# Reshaping a minibinder against a Rhodobacterales cupin

Target, a cupin type-2 domain-containing protein from Rhodobacterales: MTTTGAFDPIYAPQIAALMSLAVFANAAETPLEGGEDPAFGSVRWRTLFCADRTPTRGMVMGIAEFGPMGTLLPHRHGPAEIYFGLAGAGIVTIDGTPHPIAPEVALYIPDDAEHGTVAGPQGLRFLYVFPRDRFADVDYRFSGA

Starting minibinder, 63 residues: MARRRRSYPLTPAEYARAKRKSNKATKEWTDYFMKYQNGEIPLDEKKYAELENKFLDALVEVQ

In silico complex, binder last:
């Protein structure tokens, strides 16, 4: 019999009950964040799931929003990240290679790859996902800092 | 700008043609965008709209 309650199958129902609650988010009901730190560029975002705000774990998800010619300045981080295009078009440069993003285009950004985004003149919206509990667990390092 | 998806799957030959068209349109749009972003050329809104529409239209054809 193990003495570690959090990882013992006998104790898993308590953790699963706490972490098994369905969570709903509607982007239209989320505040627009960002724009306060010039290191990011002009990008703003809406947080959908993040453990310091929602009763969720293992994933941070939100929507990045760019005005015309808006920017997310070059940076890198662990972990890897996924983008999925929602509206508009732009270029995500990953390790120096430009990759288009547009509705229904998915991009996988490898762990610690340098990347940045420039939106086209009609703006850009894409979903982003990190495999972490919360945004604060993502170690951003900006290339121009 | 709304784009309509096909309601039937492409044959392998149809897919190959659509994919070649999409690759070309994507490259042309991307090259233009990067030249503008890098300050090599000014933005020509009419040319940009033509390239973007070709890129987006071709992208939908292969989806």
């Amino acid at each position: 019999m193990t003495t570690t309650g959090a990882f013992d199958p006998i104790y898993a129902p308590q953790i699963a009950a706490l972490m098994s609650l369905a969570v709903f988010a509607n982007a239209a009901e989320t505040p627009l964040e960002g724009g306060e730190d010039p290191a990011f560029g002009s990008v703003r975002w809406r947080t959908l799931f993040c453990a310091d705000r929602t009763p969720t774990r293992g994933m941070v998800m939100g929507i990045a929003e760019f005005g015309p010619m808006g920017t997310l300045l070059p940076h890198r981080h662990g972990p890897a990240e996924i983008y999925f295009g929602l509206a508009g078009a732009g270029i995500v440069t990953i390790d120096g290679t430009p990759h288009p993003i547009a509705p229904e285009v998915a991009l996988y950004i490898p762990d610690d790859a340098e990347h940045g985004t420039v939106a086209g003149p009609q703006g850009l919206r894409f979903l982003y996902v990190f495999p972490r509990d919360r945004f604060a667990d993502v170690d951003y390092r900006f290339s121009g800092a | 700008m709304a784009r309509r998806r096909r309601s039937y799957p492409l044959t392998p030959a149809e897919y190959a043609r659509a994919k070649r068209k999409s690759n070309k349109a994507t490259k042309e749009w991307t090259d233009y965008f990067m030249k503008y972003q890098n300050g090599e050329i000014p933005l020509d809104e009419k040319k940009y709209a033509e390239l973007e529409n070709k890129f987006l239209d071709a992208l939908v054809e292969v989806q």

The site was a largely nonpolar stretch of the target. Strands supplied M69, I91, P98, P100, V105, V118 and the acidic E104, while loops added A89, A102, P121 and Q122. Residues numbered 69 and above here are the target's; lower numbers are the binder's.

The binder's first helix presented T26, W29, T30, F33, M34, Y36 and Q37, its second helix presented Y48, F55 and L59, and a loop supplied R5. All structures and binding outcomes below were computed rather than measured.

## Design 1: R5H/M34N/Y36K

In our computational screen, R5H/M34N/Y36K was predicted to weaken binding sharply relative to the start. R5 had formed a salt bridge with E104, M34 had rested on I91 and P98, and Y36 on M69. The variant could not be placed reliably. Losing the charge pair or the nonpolar cover could each have hurt.

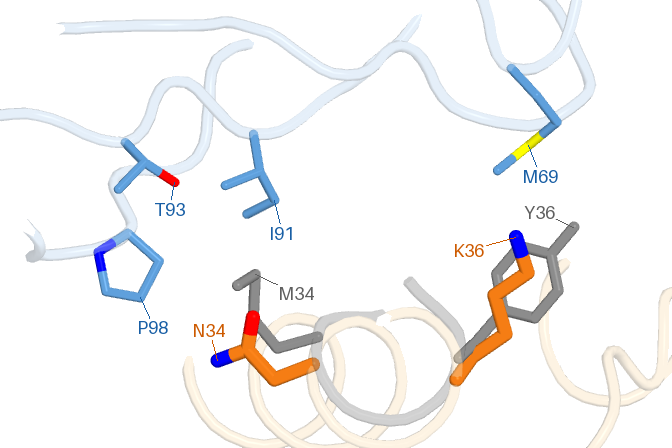
M34N and Y36K laid onto the earlier pose, with old side chains gray, new ones orange, and target M69, I91 and P98 blue. Only one of the repeated predictions is pictured each time, with dashes for its possible hydrogen bonds; the text follows the consensus of the predictions, so the two can differ.

## Design 2: R5G/F33R/E52D

There was reason to expect that R5G/F33R/E52D made binding much weaker. F33 had lain across I91, V118, A119 and G120, whereas E52 only brushed A89 and Q122. No dependable complex emerged. Arginine plausibly suited that nonpolar patch poorly, though glycine also removed the partner for E104.

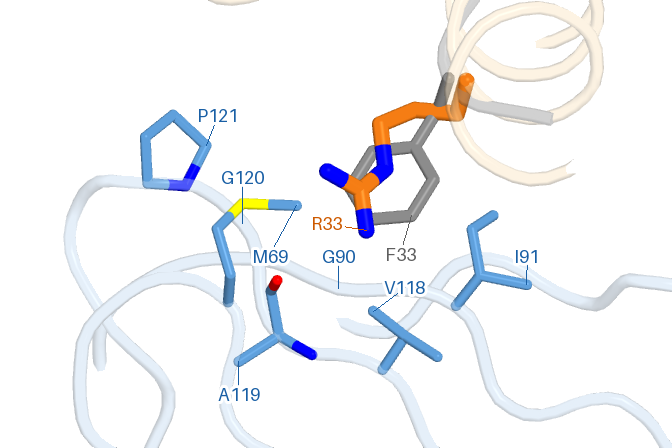
F33R laid onto the earlier pose, beside target I91, V118, A119 and G120.

## Design 3: Y36M

The modelled grip of the Y36M variant tightened, making it the running best. Methionine kept the tyrosine's contact with M69, and binder loop residue L43 now reached P121. A slimmer, flexible side chain may have let this end of the first helix settle more comfortably.

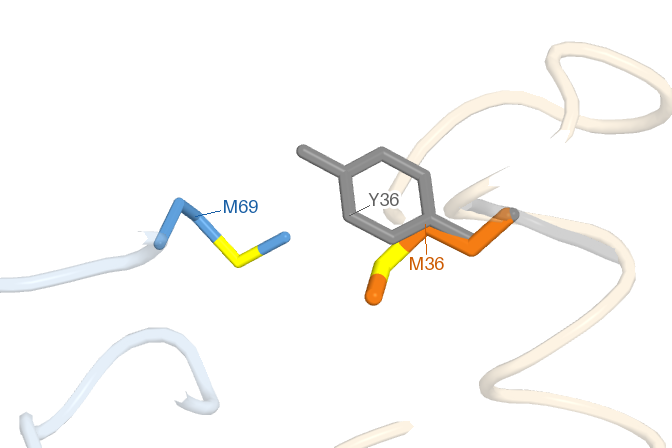
Y36M beside target M69.

## Design 4: M1R/W29Y/Q37K

It seemed that M1R/W29Y/Q37K left predicted affinity about where it was, so the Y36M design stayed. W29 had covered A89, G90, I91 and P100; tyrosine held only P100, while E52 moved against A89. K37 met V118 as glutamine had, and position 1 had no lasting contact either way.

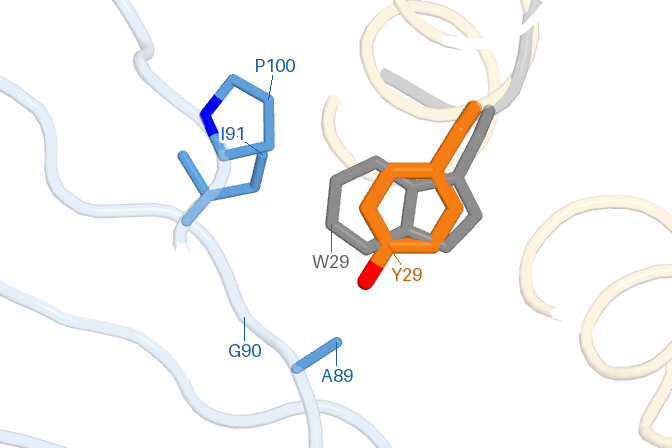
W29Y among target A89, G90, I91 and P100.

## Design 5: W29Y

W29Y alone, within the binding region, had a roughly neutral influence on predicted binding and was not kept. The smaller ring again retained only P100. E52 again picked up A89, perhaps making up for some of the surface that tryptophan had covered.

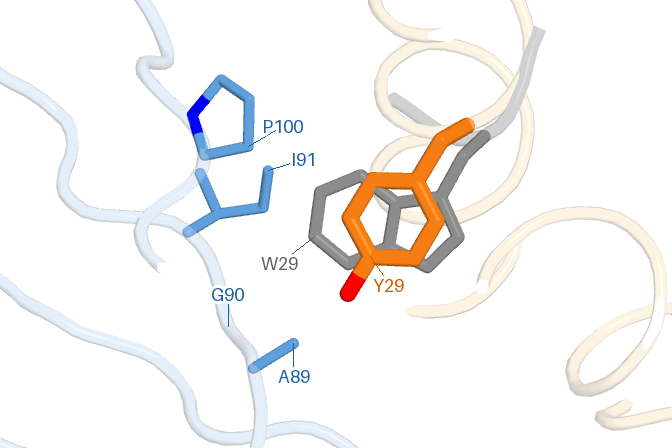
W29Y with target A89, G90, I91 and P100.

## Design 6: M1R

M1R was predicted to be about on par with the running best and was set aside. Neither methionine nor arginine engaged the target steadily from the binder's N-terminal loop, which probably explains why the added charge mattered so little.

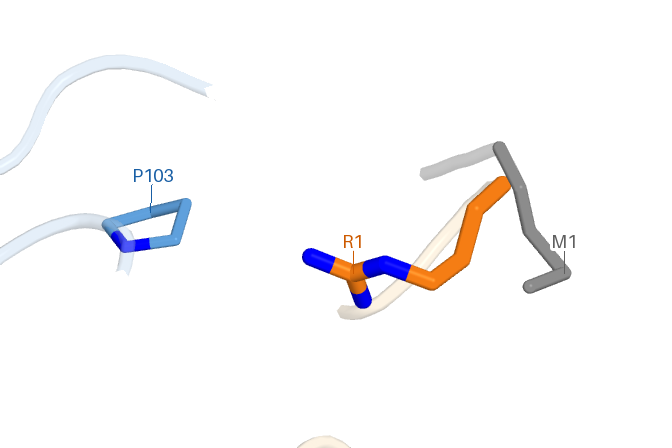
M1R with target P103.

## Design 7: T30W/F33I/L43V

Our screen predicted that T30W/F33I/L43V weakened binding greatly. T30 had sat against I91 and P98, F33 against G90, I91 and the V118 to G120 stretch, and L43 against P121. The variant found no convincing position. Tryptophan may have crowded the target strand, or isoleucine may have been a poor stand-in for a flat ring.

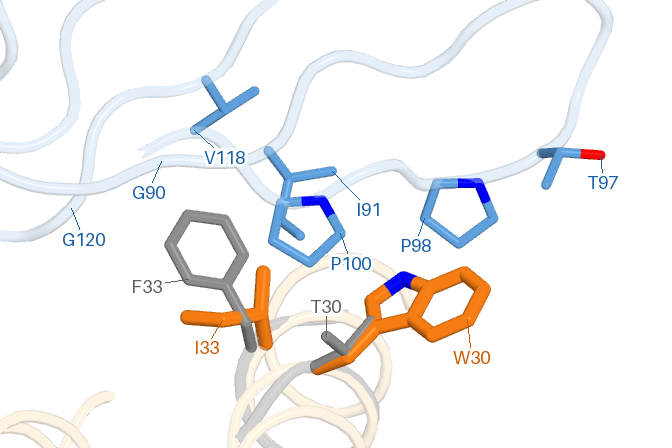
T30W and F33I laid onto the earlier pose, near target I91, P98 and V118.

## Design 8: T26R/M34Y/E52T

With T26R/M34Y/E52T, there was reason to expect far weaker binding. T26 had touched P100, M34 had covered I91 and P98, and E52 had skimmed A89 and Q122. The new arrangement was uncertain, but bulkier side chains facing the prolines could have held the first helix away.

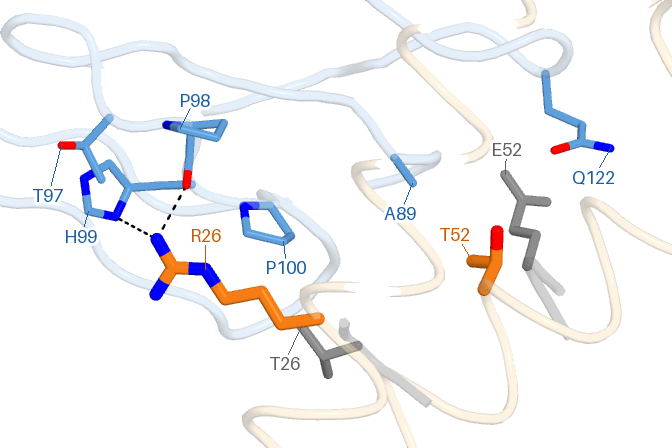
T26R and E52T with target A89, P98, P100 and Q122.

## Design 9: W29F/E52D/L59F

The computed grip of the W29F/E52D/L59F variant loosened. F29 kept only P100, and D52 just grazed A89. F59 added E104 to the leucine's V105 contact, F55 shifted from A102 to V105, and L56 took up A102. Tyrosine at 29 had shed the same contacts harmlessly, so the cost may have lain in the second helix or in phenylalanine's lack of a polar group.

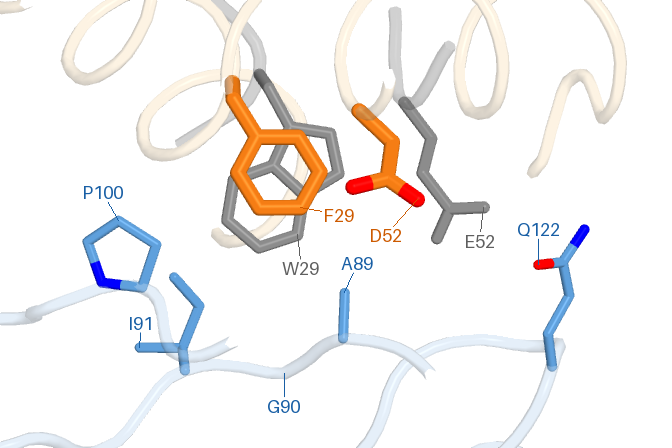
W29F and E52D with target A89, I91, P100 and Q122.

## Design 10: K24E/T30V/F33I

K24E/T30V/F33I appeared to leave predicted affinity much lower. K24 had made no stable contact, while T30 and F33 had both leaned on I91. The variant gave no trustworthy placement. Valine is close to threonine in size, so suspicion fell on the recurring F33I, although the lost hydroxyl or reversed charge could also have mattered.

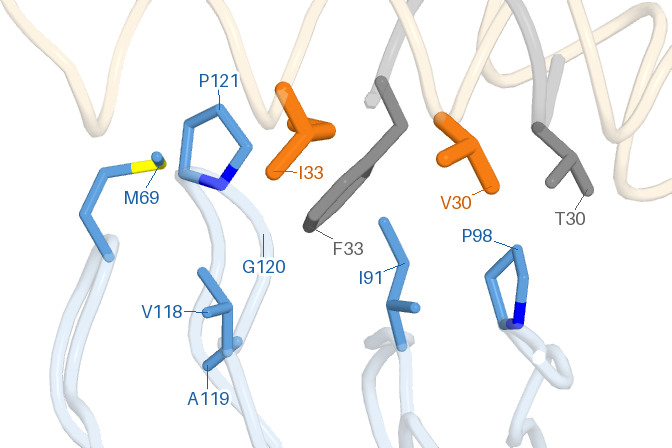
T30V and F33I with target I91, P98 and V118.

## Design 11: W29Y/Q37K/L43G

Together, W29Y/Q37K/L43G favored binding in the model, and these swaps joined Y36M in the running best. Y29 held I91 and P100 but gave up A89 and G90. K37 left V118 for a glancing touch on T93, and G43 let go of P121.

Elsewhere, T30 traded I91 for P100, F33 lost G90 and A119, Y48 gained M69, and A49 gained P121. W29Y and Q37K had been neutral in design 4, suggesting that a flexible glycine in the loop helped the helices reseat, though it was never tested alone.

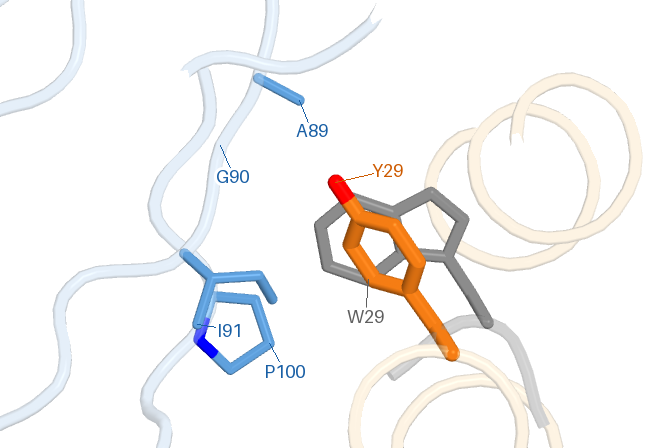
W29Y beside target A89, G90, I91 and P100.

## Design 12: R5M/T30Y/Y48F

R5M/T30Y/Y48F was predicted to be a far poorer binder than the new running best. The E104 salt bridge gave way to a faint touch from M5. Y30 met I91 and P98 instead of P98 and P100, while T26 and Y29 lost P100 and M34 lost P98, as though the large ring had levered the helix aside. F48 kept M69 and P121. Fresh contacts from F33 and M36 to M69, and from E52 to P121, apparently could not compensate.

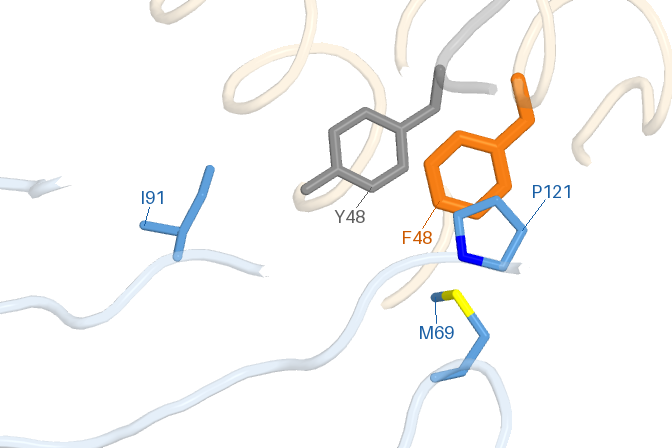
Y48F with target M69, I91 and P121.

## Design 13: P12F/Y29L/F33I

In our screen, P12F/Y29L/F33I was predicted to weaken binding severely. P12 had no regular target partner, but Y29 had covered I91 and P100, and F33 had covered I91 and V118. No clear binding mode remained, possibly because branched side chains could not replace the broad rings around I91.

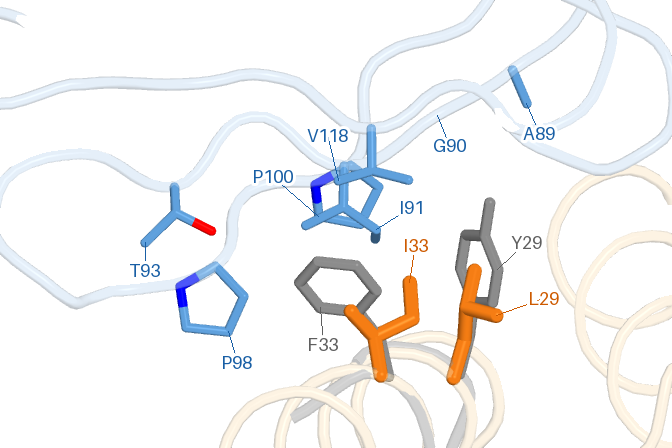
Y29L and F33I laid onto the earlier pose, near target I91, P100 and V118.

## Design 14: T30R/Y48F/E52F

T30R/Y48F/E52F was expected to make binding much weaker. T30 had fitted against P98 and P100, Y48 against M69 and P121, and E52 against A89. The variant's contacts were too uncertain to read, though a long, charged arginine seemed an awkward match for the prolines.

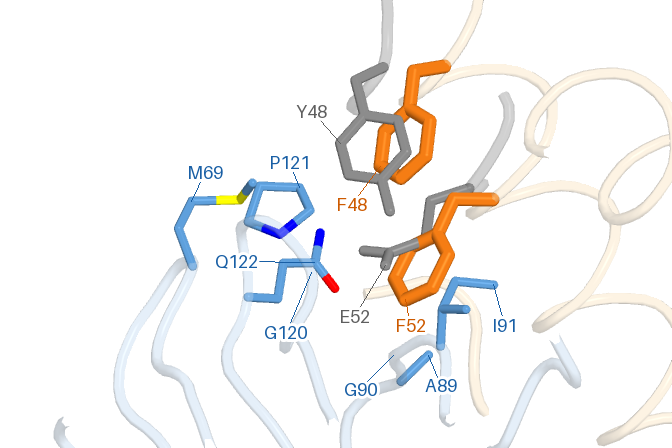
Y48F and E52F with target M69, A89, P121 and Q122.

## Design 15: F33L/K37Q/A49Y

The predicted grip of the F33L/K37Q/A49Y variant loosened. L33 retained I91 and V118, position 37 brushed V118 instead of T93, and Y49 reached Q122 as well as P121. T30 regained I91, and E52 added G120 and P121. These contacts did not explain the decline.

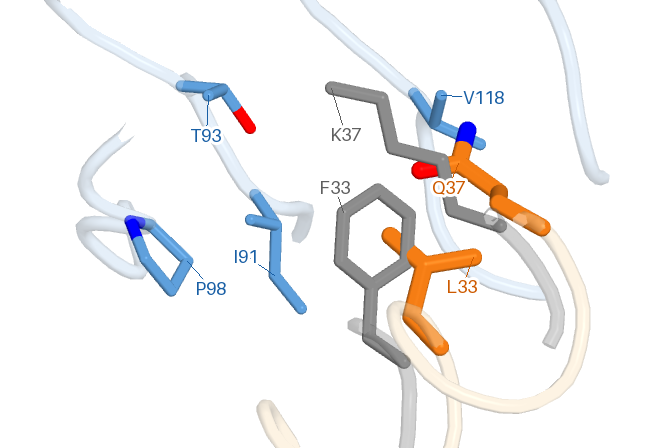
F33L and K37Q with target I91, T93 and V118.

## Design 16: M1R/G43L/E45I

It seemed that M1R/G43L/E45I left predicted affinity higher, and it became the running best. None of the replaced residues had held the target steadily, and R1 still did not. L43 now rested on M69, while I45, in the second helix, met M69 and P121. Extra nonpolar cover there was the likeliest explanation, although the swaps' shares could not be separated.

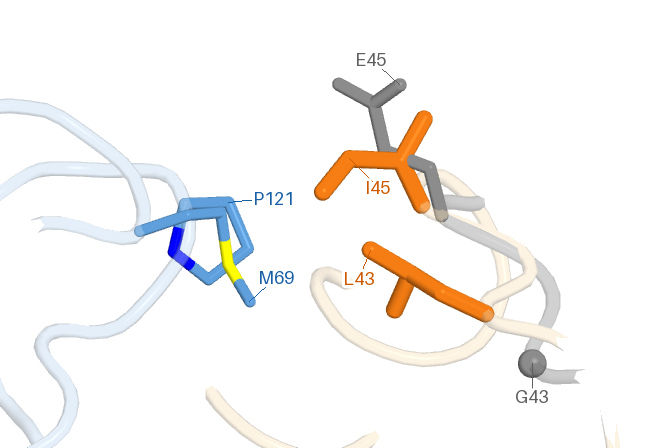
G43L and E45I with target M69 and P121.

## The overall best: M1R/W29Y/Y36M/Q37K/E45I

Design 16 was the overall best, predicted to bind far better than the start, with a confidently modelled interface. Position 43 had returned to its original leucine.

Final sequence: RARRRRSYPLTPAEYARAKRKSNKATKEYTDYFMKMKNGEIPLDIKKYAELENKFLDALVEVQ

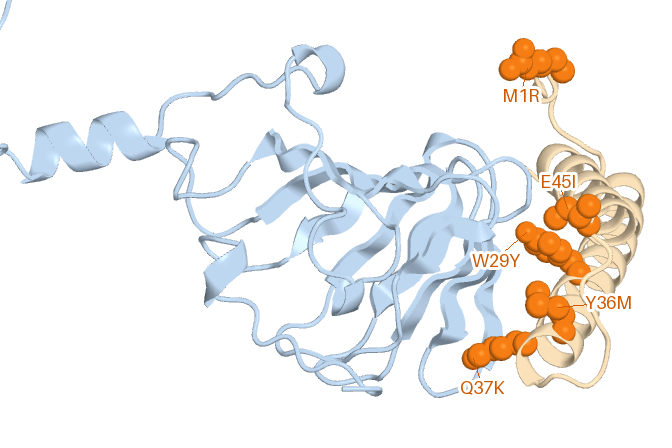
The whole final complex, with the target pale blue, the binder pale orange and side chains that differ from the start as orange spheres.

## What this target wants from a binder

The predictions favored aromatic rings around target I91: phenylalanine at binder position 33, and tyrosine or tryptophan at 29. Beside them, compact T26 and T30 and flexible M34 covered the target's P98 and P100.

They also favored hydrophobic cover for target M69 and P121, supplied by L43, I45, Y48 and A49. Methionine in place of tyrosine at 36 was the only gain shown by a single swap, although it was not among the final contacts. F55, L56 and L59 extended the nonpolar face over A89, P100, A102 and V105. Polar groups completed the modelled interface: R5 paired with E104, E52 and N53 hydrogen-bonded to Q122, and Q63 to the backbone of P103.

The predictions argued against replacing F33, T30 or R5, and gave similar warnings for M34 and E52. Every design that altered these fared worse, but always with other swaps present, so the blame on any one position remains an inference.